# Substitutions in a nanobody against NifU

The target is the nitrogen fixation protein NifU from Carnobacteriaceae.

Target sequence: MGLSKLDQLYRQVILDHSQHPHHYGKLDESTRTIELNNPTCGDVIQLHFLIEDDRITDIRFSGHGCTISKASASMMTDLMVGKTLEEALQLEKQFSLLVQGEEVQDVEELGDAVLLSGVAKFPARIKCATLSWKALEKALAE

Starting nanobody, numbered sequentially along the chain: DVQLQESGGGLVQAGGSLRLSCAASGSIDTLYVIGWWRQAPGKEREFVARIILGETINLADSVKGRFTISIDSAENTLALQMNRLKPEDTAVYYCFALRSRSYWGQGTQVTVSS

Predicted complex (target, then binder):
Amino acid sequence: MGLSKLDQLYRQVILDHSQHPHHYGKLDESTRTIELNNPTCGDVIQLHFLIEDDRITDIRFSGHGCTISKASASMMTDLMVGKTLEEALQLEKQFSLLVQGEEVQDVEELGDAVLLSGVAKFPARIKCATLSWKALEKALAE
Amino acid sequence: DVQLQESGGGLVQAGGSLRLSCAASGSIDTLYVIGWWRQAPGKEREFVARIILGETINLADSVKGRFTISIDSAENTLALQMNRLKPEDTAVYYCFALRSRSYWGQGTQVTVSS
């Protein structure tokens, strides 16, 4: 009862990312692309990267997904622009810990993605929240 | 923008207590993370305590059992209760907030004499 204001605010930010996703679309001339699906919830994501000098200079996502997977991808792409590949992979590791309910050492580096920590209470939603981040990890491991 | 102002620092003898307060512009309840970091002379700024989404509390190992972090929503302030202070706790203490980006206060000096 007493937390409904905070819950409403957080849901509104998540909905805004889902309804007005940042960096949505494709890149005509991308350095890397990847597609990943989540058979649990049926979500599909495509990522397109522009990588110069070991740094992500642009990133876009597209596909089909639930509110959580789209919001997560929007938040992830916001965070990753300007990051080196090593920084991006470290952020992915920390986000994975966050959504599993584990302690995250540098939680302040996760921006709006911190709002997704609540999915730890709903194991079926963890894969939705992590889909775009795992696609990033796979793309950058190549 | 979020503006943060610390208060409550000062000089205290080892074993003593201090309570730090941080006033925030705008509603503190909208911040994703709010907490305290500190910086001792010649050292890097280090994490002390934080509250994540108004629910999850983390404390640095060096202060567990001695420090308590809390939010007073009515006063729109963040507090750090520091008990059993040690000379090693001497530092400038900074209030920190995250709302899409990071915000820092100007800091308040805590000095613990032996």
């Amino acid at each position: 009862m007493g937390l409904s204001k905070l819950d409403q605010l957080y849901r509104q930010v998540i909905l805004d990312h889902s309804q007005h996703p940042h960096h949505y679309g494709k890149l005509d001339e991308s350095t890397r692309t990847i597609e990943l699906n989540n058979p649990t919830c049926g979500d599909v994501i495509q990522l397109h990267f522009l990588i110069e000098d070991d740094r992500i200079t642009d990133i876009r996502f597209s596909g089909h997904g639930c509110t959580i997977s789209k919001a997560s991808a929007s938040m992830m792409t916001d965070l990753m622009v300007g990051k080196t590949l090593e920084e991006a992979l470290q952020l992915e590791k920390q986000f994975s810990l966050l959504v599993q309910g584990e302690e995250v050492q540098d939680v302040e580096e996760l921006g709006d993605a911190v709002l997704l920590s609540g999915v730890a209470k709903f194991p079926a939603r963890i894969k939705c929240a992590t889909l775009s981040w795992k696609a990033l990890e796979k793309a950058l491991a190549e | 923008d979020v503006q943060l102002q610390e208060s409550g620092g000062g000089l205290v003898q080892a074993g003593g207590s201090l309570r730090l307060s941080c006033a925030a512009s705008g509603s503190i309840d909208t911040l994703y993370v709010i907490g305290w970091w500190r910086q001792a002379p010649g050292k890097e700024r280090e994490f002390v305590a934080r509250i994540i989404l108004g629910e999850t509390i983390n404390l640095a190992d060096s202060v567990k059992g001695r420090f308590t972090i809390s939010i007073d929503s009515a006063e729109n302030t963040l507090a750090l209760q520091m008990n059993r202070l040690k000379p090693e706790d001497t530092a400038v203490y900074y209030c920190f907030a995250l709302r899409s980006r990071s915000y820092w206060g100007q800091g308040t000096q805590v000095t613990v004499s032996s």

All structures and outcomes here are computed predictions, with nothing measured in a lab.

## 1. L98R

Would L98R, in CDR3, hurt how the starting nanobody sticks to the target?

Result: Yes, it is predicted to hurt. The binder's Leu98 rests against target Glu108, whereas Arg98 only grazes Glu108 and Gly111 and forms no salt bridge despite its positive charge. The binder's Ser100 also loses its hydrogen bond to target Asp112, apparently with nothing gained in return. The starting design remains the reference, meaning the best design so far.

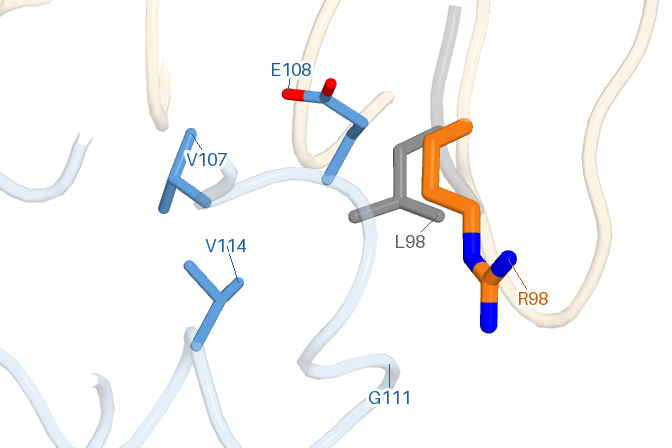
L98R, with the old side chain in gray, the new one in orange, and target Val107, Glu108, Gly111 and Val114 in blue. Each close-up shows one of several predicted models, with close polar atoms joined by dashes; only those that persist from model to model count as bonds in the text.

## 2. Y32W

Is Y32W, in CDR1, likely to hurt the interaction with the target?

Result: No, it is predicted to help. The binder's Tyr32 lies against target Gly111, Asp112, Val114 and Leu115 and hydrogen-bonds to Asp112. Trp32 keeps that bond and the Leu115 contact while reaching target Leu9, Tyr10 and Val13. Its larger ring probably helps by spanning hydrophobic surface on separate helices. The binder's Ser100 also gains a backbone hydrogen bond to Asp112. This variant becomes the reference.

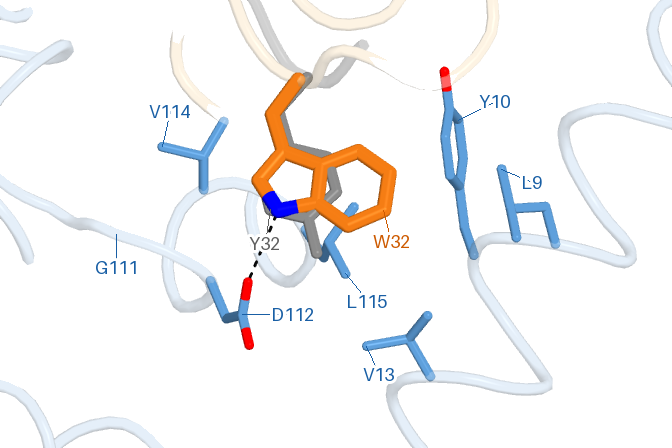
Y32W with target Leu9, Tyr10, Val13, Asp112 and Leu115.

## 3. D29R/L53Y

True or false: the D29R/L53Y variant and the reference should bind about equally.

Result: False; the variant is predicted to bind far worse. In the reference, binder Asp29 touches target Met1, while Leu53 in CDR2 sits against target Tyr10 and Val114 and makes a backbone hydrogen bond to Tyr10. The variant cannot be placed reliably on the target, and this pairing does not separate the effects of its substitutions.

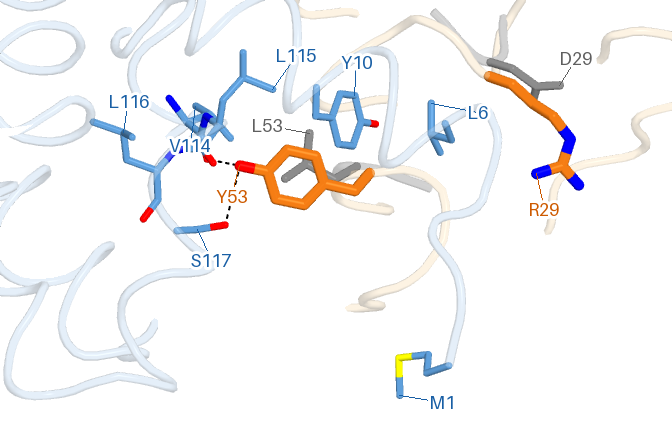
D29R/L53Y with target Met1, Leu6, Tyr10 and Val114.

## 4. W32F

Would W32F weaken the binder's hold on the target?

Result: Yes, a large loss is predicted. The binder's Trp32 covers target Leu9, Tyr10, Val13 and Leu115 and hydrogen-bonds to Asp112; with Phe32, no dependable binding arrangement emerges. Phenylalanine is smaller and has no side-chain hydrogen-bond donor, which suggests that an aromatic ring alone is not enough here.

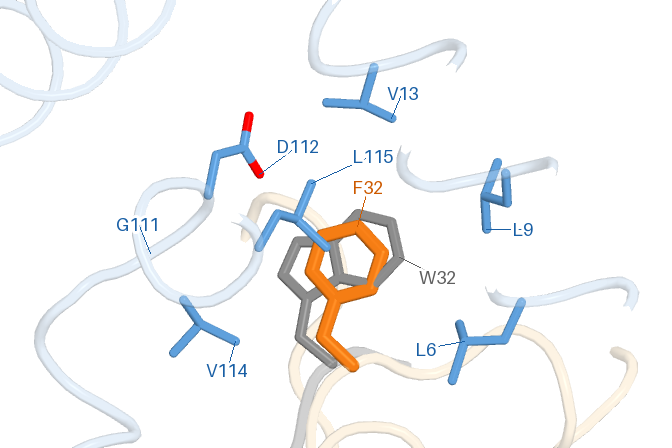
W32F with target Leu9, Val13, Asp112 and Leu115.

## 5. L53Y

Is L53Y on its own likely to harm the interaction?

Result: Yes, it is expected to harm it severely. The fit of binder Leu53 against target Tyr10 and Val114 gives way to an uncertain complex, perhaps because a rigid ring cannot occupy the space that suits leucine. L53Y is thus enough to produce a loss like that of variant 3, and the effect of D29R remains unknown.

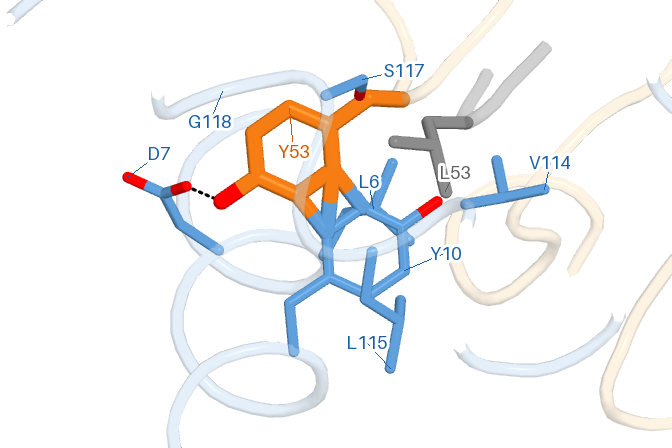
L53Y with target Tyr10, Val114, Leu115 and Ser117.

## 6. L53S/S100G

True or false: L53S/S100G should leave binding about where it is in the reference.

Result: False; predicted binding is much weaker, and the variant's position on the target is unclear. Serine at binder position 53 offers little hydrophobic surface to target Tyr10 and Val114, while glycine at CDR3 position 100 removes the hydroxyl that bonds to target Asp112. Either change, or both, could be responsible.

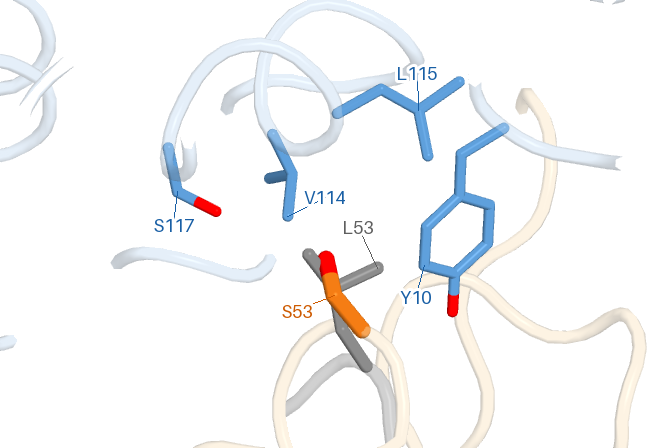
L53S with target Tyr10, Val114, Leu115 and Ser117.

## 7. S100I

Would S100I hurt how the binder sticks to the target?

Result: Yes, it is predicted to hurt a great deal. The binder's Ser100 hydrogen-bonds to target Asp112 through both backbone and side chain, but the contacts of Ile100 cannot be assigned with confidence. A bulky, branched hydrocarbon is plausibly a poor neighbor for a charged carboxylate.

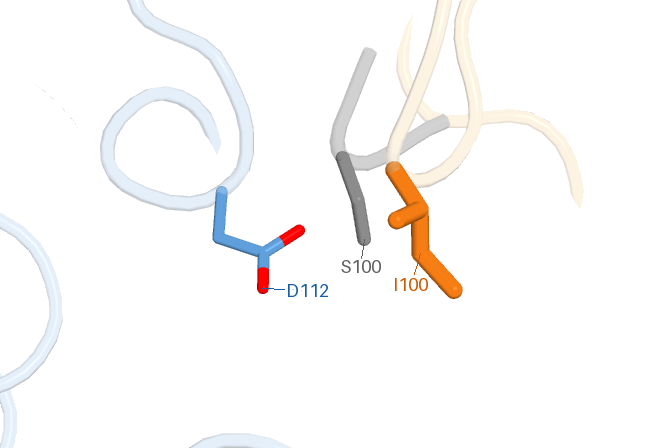
S100I with target Asp112.

## 8. W32T/L53Y

Is the interaction likely to suffer with W32T/L53Y?

Result: Yes, the computed interaction is far poorer, with no trustworthy placement of the binder. Threonine is probably too short to stretch from target Leu9, Tyr10 and Val13 to Leu115 as binder Trp32 does. However, L53Y is already very damaging alone, so the share due to W32T cannot be judged.

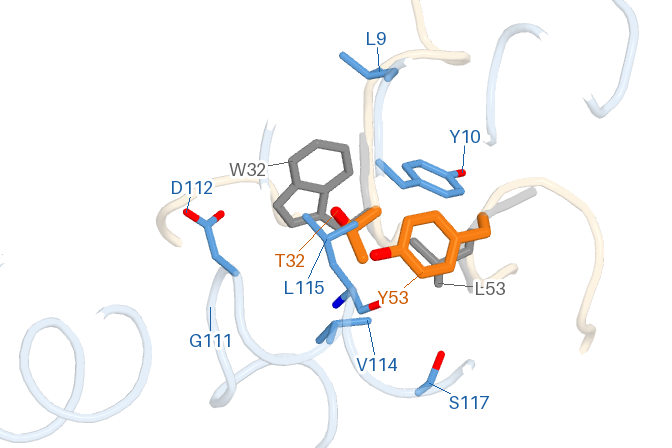
W32T/L53Y laid onto the earlier design's pose, with target Leu9, Tyr10, Asp112, Val114 and Leu115.

## 9. D29E/E55S

True or false: the D29E/E55S variant should bind about as well as the reference.

Result: False; it is predicted to bind better. In CDR1, Asp29 rests on target Met1, while the longer Glu29 keeps the charge and only brushes Met1 and Leu6. In CDR2, Glu55 lies against target Leu3, while Ser55 has no lasting contact. These contacts do not explain the gain, and neither substitution can be credited alone. Both join Y32W in the new reference.

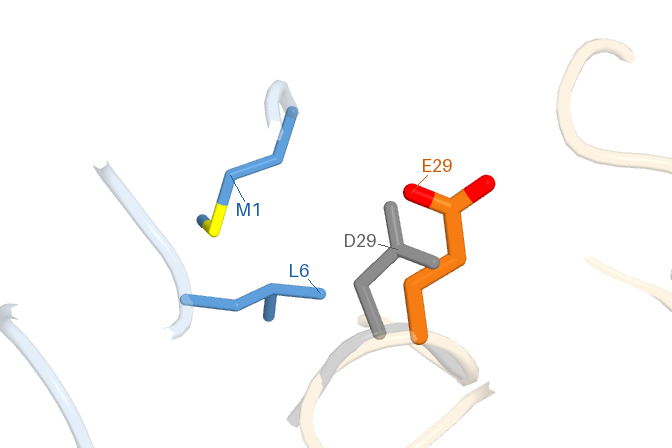
D29E with target Met1 and Leu6.

## 10. R99L

Would R99L, in CDR3, loosen the binder's grip on the target?

Result: Yes, predicted binding falls sharply. The binder's Arg99 makes only glancing contact with target Leu9 and Asp112, yet the Leu99 variant has no well-defined binding mode. Such light contacts do not account for the loss, although arginine's positive charge may matter near this acidic part of the target.

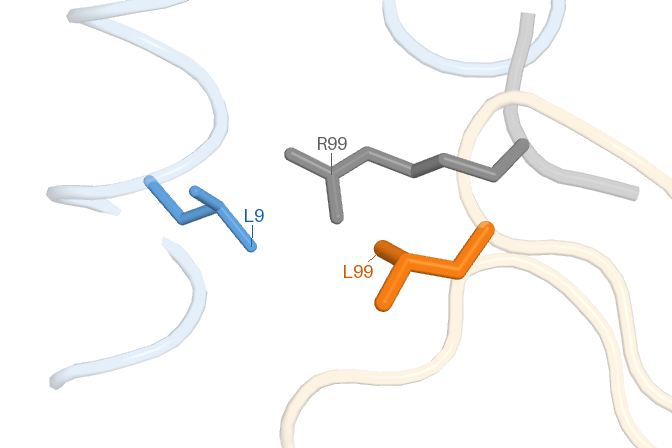
R99L with target Leu9.

## 11. R50Y

Is R50Y, in CDR2, likely to hurt the interaction?

Result: Yes, it is expected to hurt badly. The binder's Arg50 forms a salt bridge with target Glu108, hydrogen-bonds to the backbone of Val104 and Gln105, and leans on Val107. With Tyr50, the complex cannot be modelled reliably. Tyrosine lacks arginine's charge and its fan of hydrogen-bond donors, so it probably cannot sustain this network.

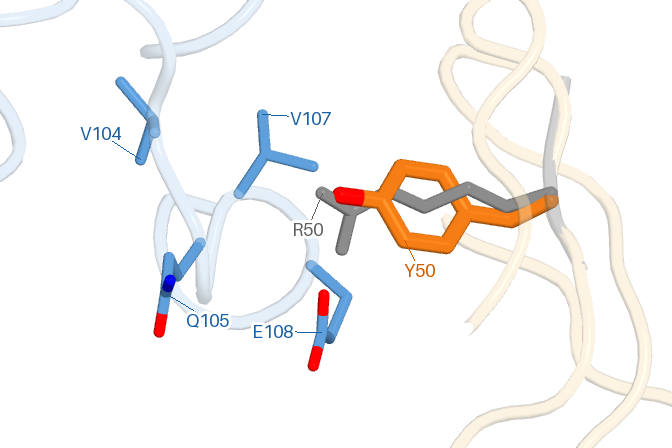
R50Y laid onto the earlier design's pose, with target Val104, Gln105, Val107 and Glu108.

## 12. W32R/S100H

True or false: W32R/S100H should make little difference to binding.

Result: False; the variant is predicted to bind far worse, and its contacts are uncertain. Arginine brings a charge to where binder Trp32 meets target Leu9, Tyr10, Val13 and Leu115, and histidine adds bulk where binder Ser100 bonds to target Asp112. Both are plausible mismatches, but neither is tested alone.

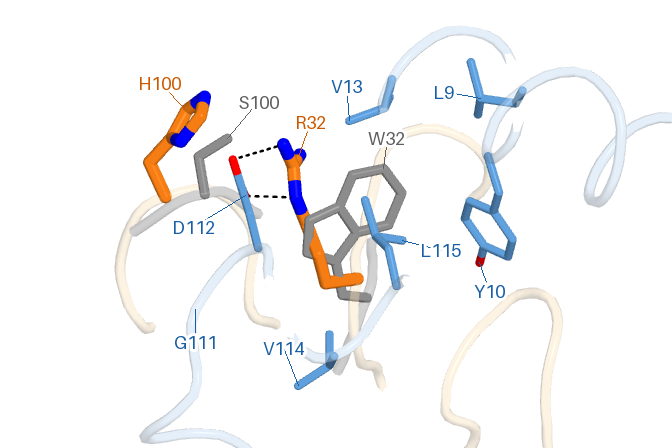
W32R/S100H with target Leu9, Tyr10, Val13, Asp112 and Leu115.

## 13. S100G

Would S100G alone hurt how the binder sticks?

Result: Yes, it is predicted to hurt. The binder's Gly100 keeps the backbone hydrogen bond to target Asp112 but lacks the one from serine's hydroxyl. That loss, or a more flexible loop, may explain the decline. The setback is milder than that of S100I on the earlier reference, suggesting that this position tolerates a missing side chain better than a bulky one.

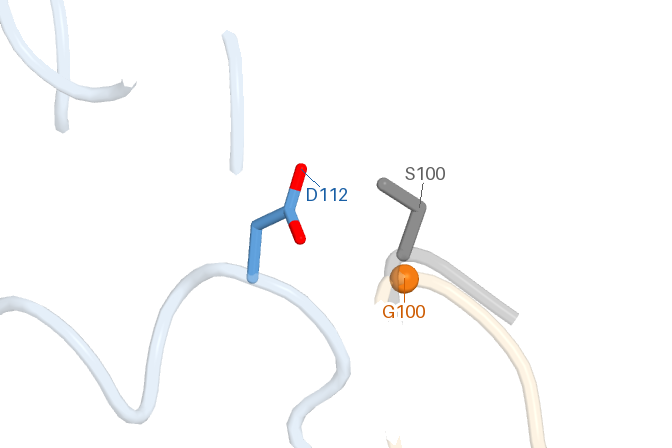
S100G with target Asp112.

## 14. L53F

Is L53F likely to weaken the interaction with the target?

Result: Yes, a large drop is predicted. The binder's Leu53 nestles against target Tyr10 and Val114, whereas the Phe53 variant finds no convincing fit. Phenylalanine fares like tyrosine without having its hydroxyl, so the size or flat shape of the ring is the likelier problem.

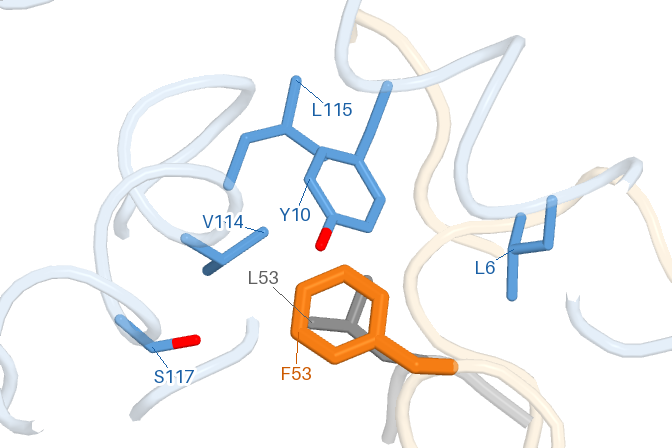
L53F with target Leu6, Tyr10, Val114 and Leu115.

## 15. W32Y

True or false: the W32Y variant, which restores the starting residue, should bind about as well as the reference.

Result: False; computed binding is far weaker. The binder's Tyr32 still hydrogen-bonds to target Asp112 and touches Tyr10 and Leu115, but it loses tryptophan's contacts with Leu9 and Val13. The backbone hydrogen bond between binder Ser100 and Asp112 also disappears. This echoes variant 2 and supports the idea that tryptophan's reach matters.

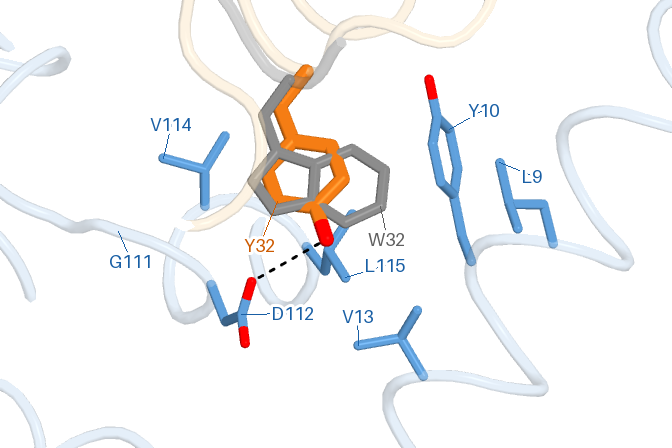
W32Y with target Leu9, Tyr10, Val13, Asp112 and Leu115.

## 16. T30I/S100N

Would T30I/S100N hurt the binder's hold on the target?

Result: Yes, it is predicted to hurt greatly. In CDR1, Thr30 contacts target Met1 and Leu9, while Ile30 keeps only Leu9. The binder's Asn100 merely skims target Gly111 and Asp112, without serine's hydrogen bonds to Asp112. That loss fits the other results at position 100, though T30I may also contribute.

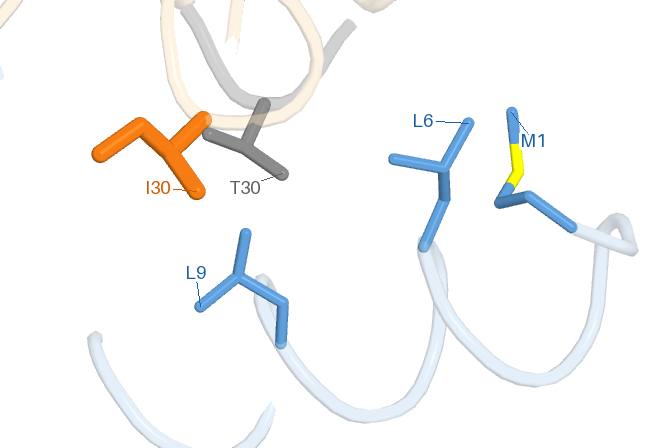
T30I with target Met1, Leu6 and Leu9.

## 17. L53N

Is L53N likely to harm the interaction?

Result: Yes, the predicted harm is large. With asparagine replacing binder Leu53, which lies against target Tyr10 and Val114, the binding geometry becomes uncertain. Asparagine is close to leucine in size but polar. Together with the aromatic variants, this suggests that the site needs both hydrophobicity and a leucine-like shape.

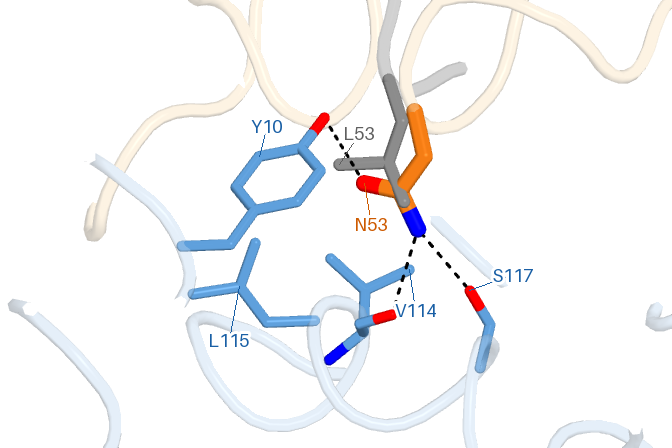
L53N with target Tyr10, Val114, Leu115 and Ser117.

## 18. L98R

True or false: L98R, made on the reference carrying D29E/Y32W/E55S, should leave binding about the same.

Result: False; the variant is predicted to bind better. Like Leu98, binder Arg98 lies against target Glu108 and Gly111, and it adds a hydrogen bond to the Glu108 backbone. Binder Trp32 gains contact with target Val114, and binder Val33 with Glu108, although Ser100 gives up its side-chain bond to target Asp112.

The same substitution is unfavorable in variant 1, where arginine hardly engages the target. The intervening substitutions may seat the binder so that Arg98 can make closer contact, but which of them matters is untested. This variant becomes the reference.

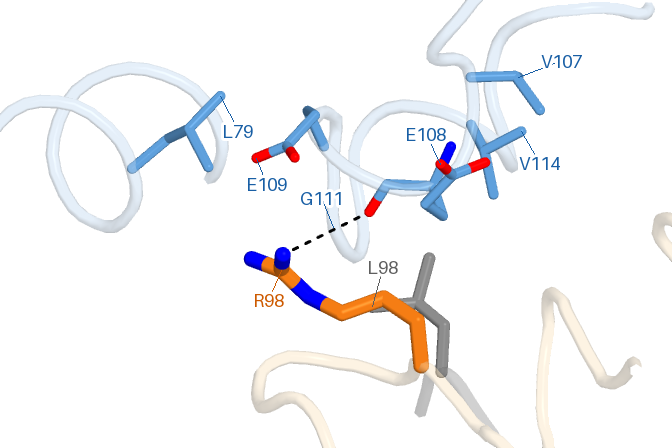
L98R with target Val107, Glu108, Glu109, Gly111 and Val114.

## The overall best design

The best design carries D29E/Y32W/E55S/L98R. It is predicted to bind far better than the starting nanobody, and its interface is modelled with confidence.

Final sequence: DVQLQESGGGLVQAGGSLRLSCAASGSIETLWVIGWWRQAPGKEREFVARIILGSTINLADSVKGRFTISIDSAENTLALQMNRLKPEDTAVYYCFARRSRSYWGQGTQVTVSS

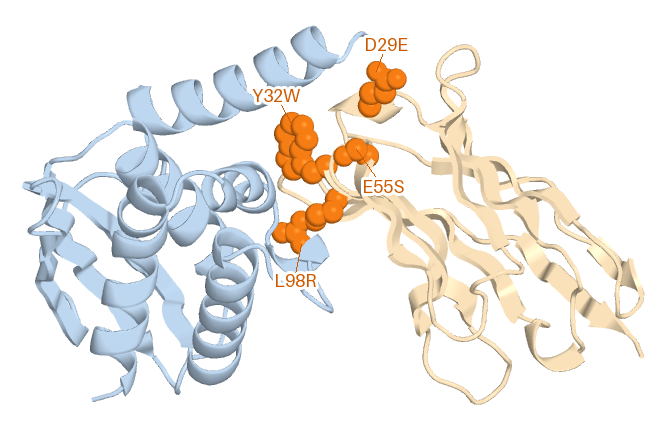
The whole final complex, with the target in pale blue, the binder in pale orange and the side chains that differ from the start as orange spheres.

## What this target wants from a binder

The predictions favor a binder that covers the target's hydrophobic patch of Leu9, Tyr10, Val13, Val114 and Leu115. Tryptophan at binder position 32 spans this patch while hydrogen-bonding to target Asp112, and leucine at position 53 fits against Tyr10, Val114 and Leu115.

Around the target's acidic Glu108 and Asp112, they favor positive charge and hydrogen-bond donors. Binder Arg50 pairs with Glu108 and holds the neighboring loop backbone, a small serine at position 100 keeps a backbone bond to Asp112, and Arg99 is preferred to leucine despite its light contacts. Arg98 helps in the improved background but hurts in the starting one. The binder's Val33, Trp37 and Phe96 also surround target Glu108, and its Ile52 meets target Val107, though none of these is varied. Binder Glu29 and Ser55 are supported only as a pair.

The predictions argue against smaller aromatics at binder position 32, aromatic or polar residues at 53, trading the arginines at 50 and 99 for tyrosine and leucine respectively, and either bulk or glycine at 100.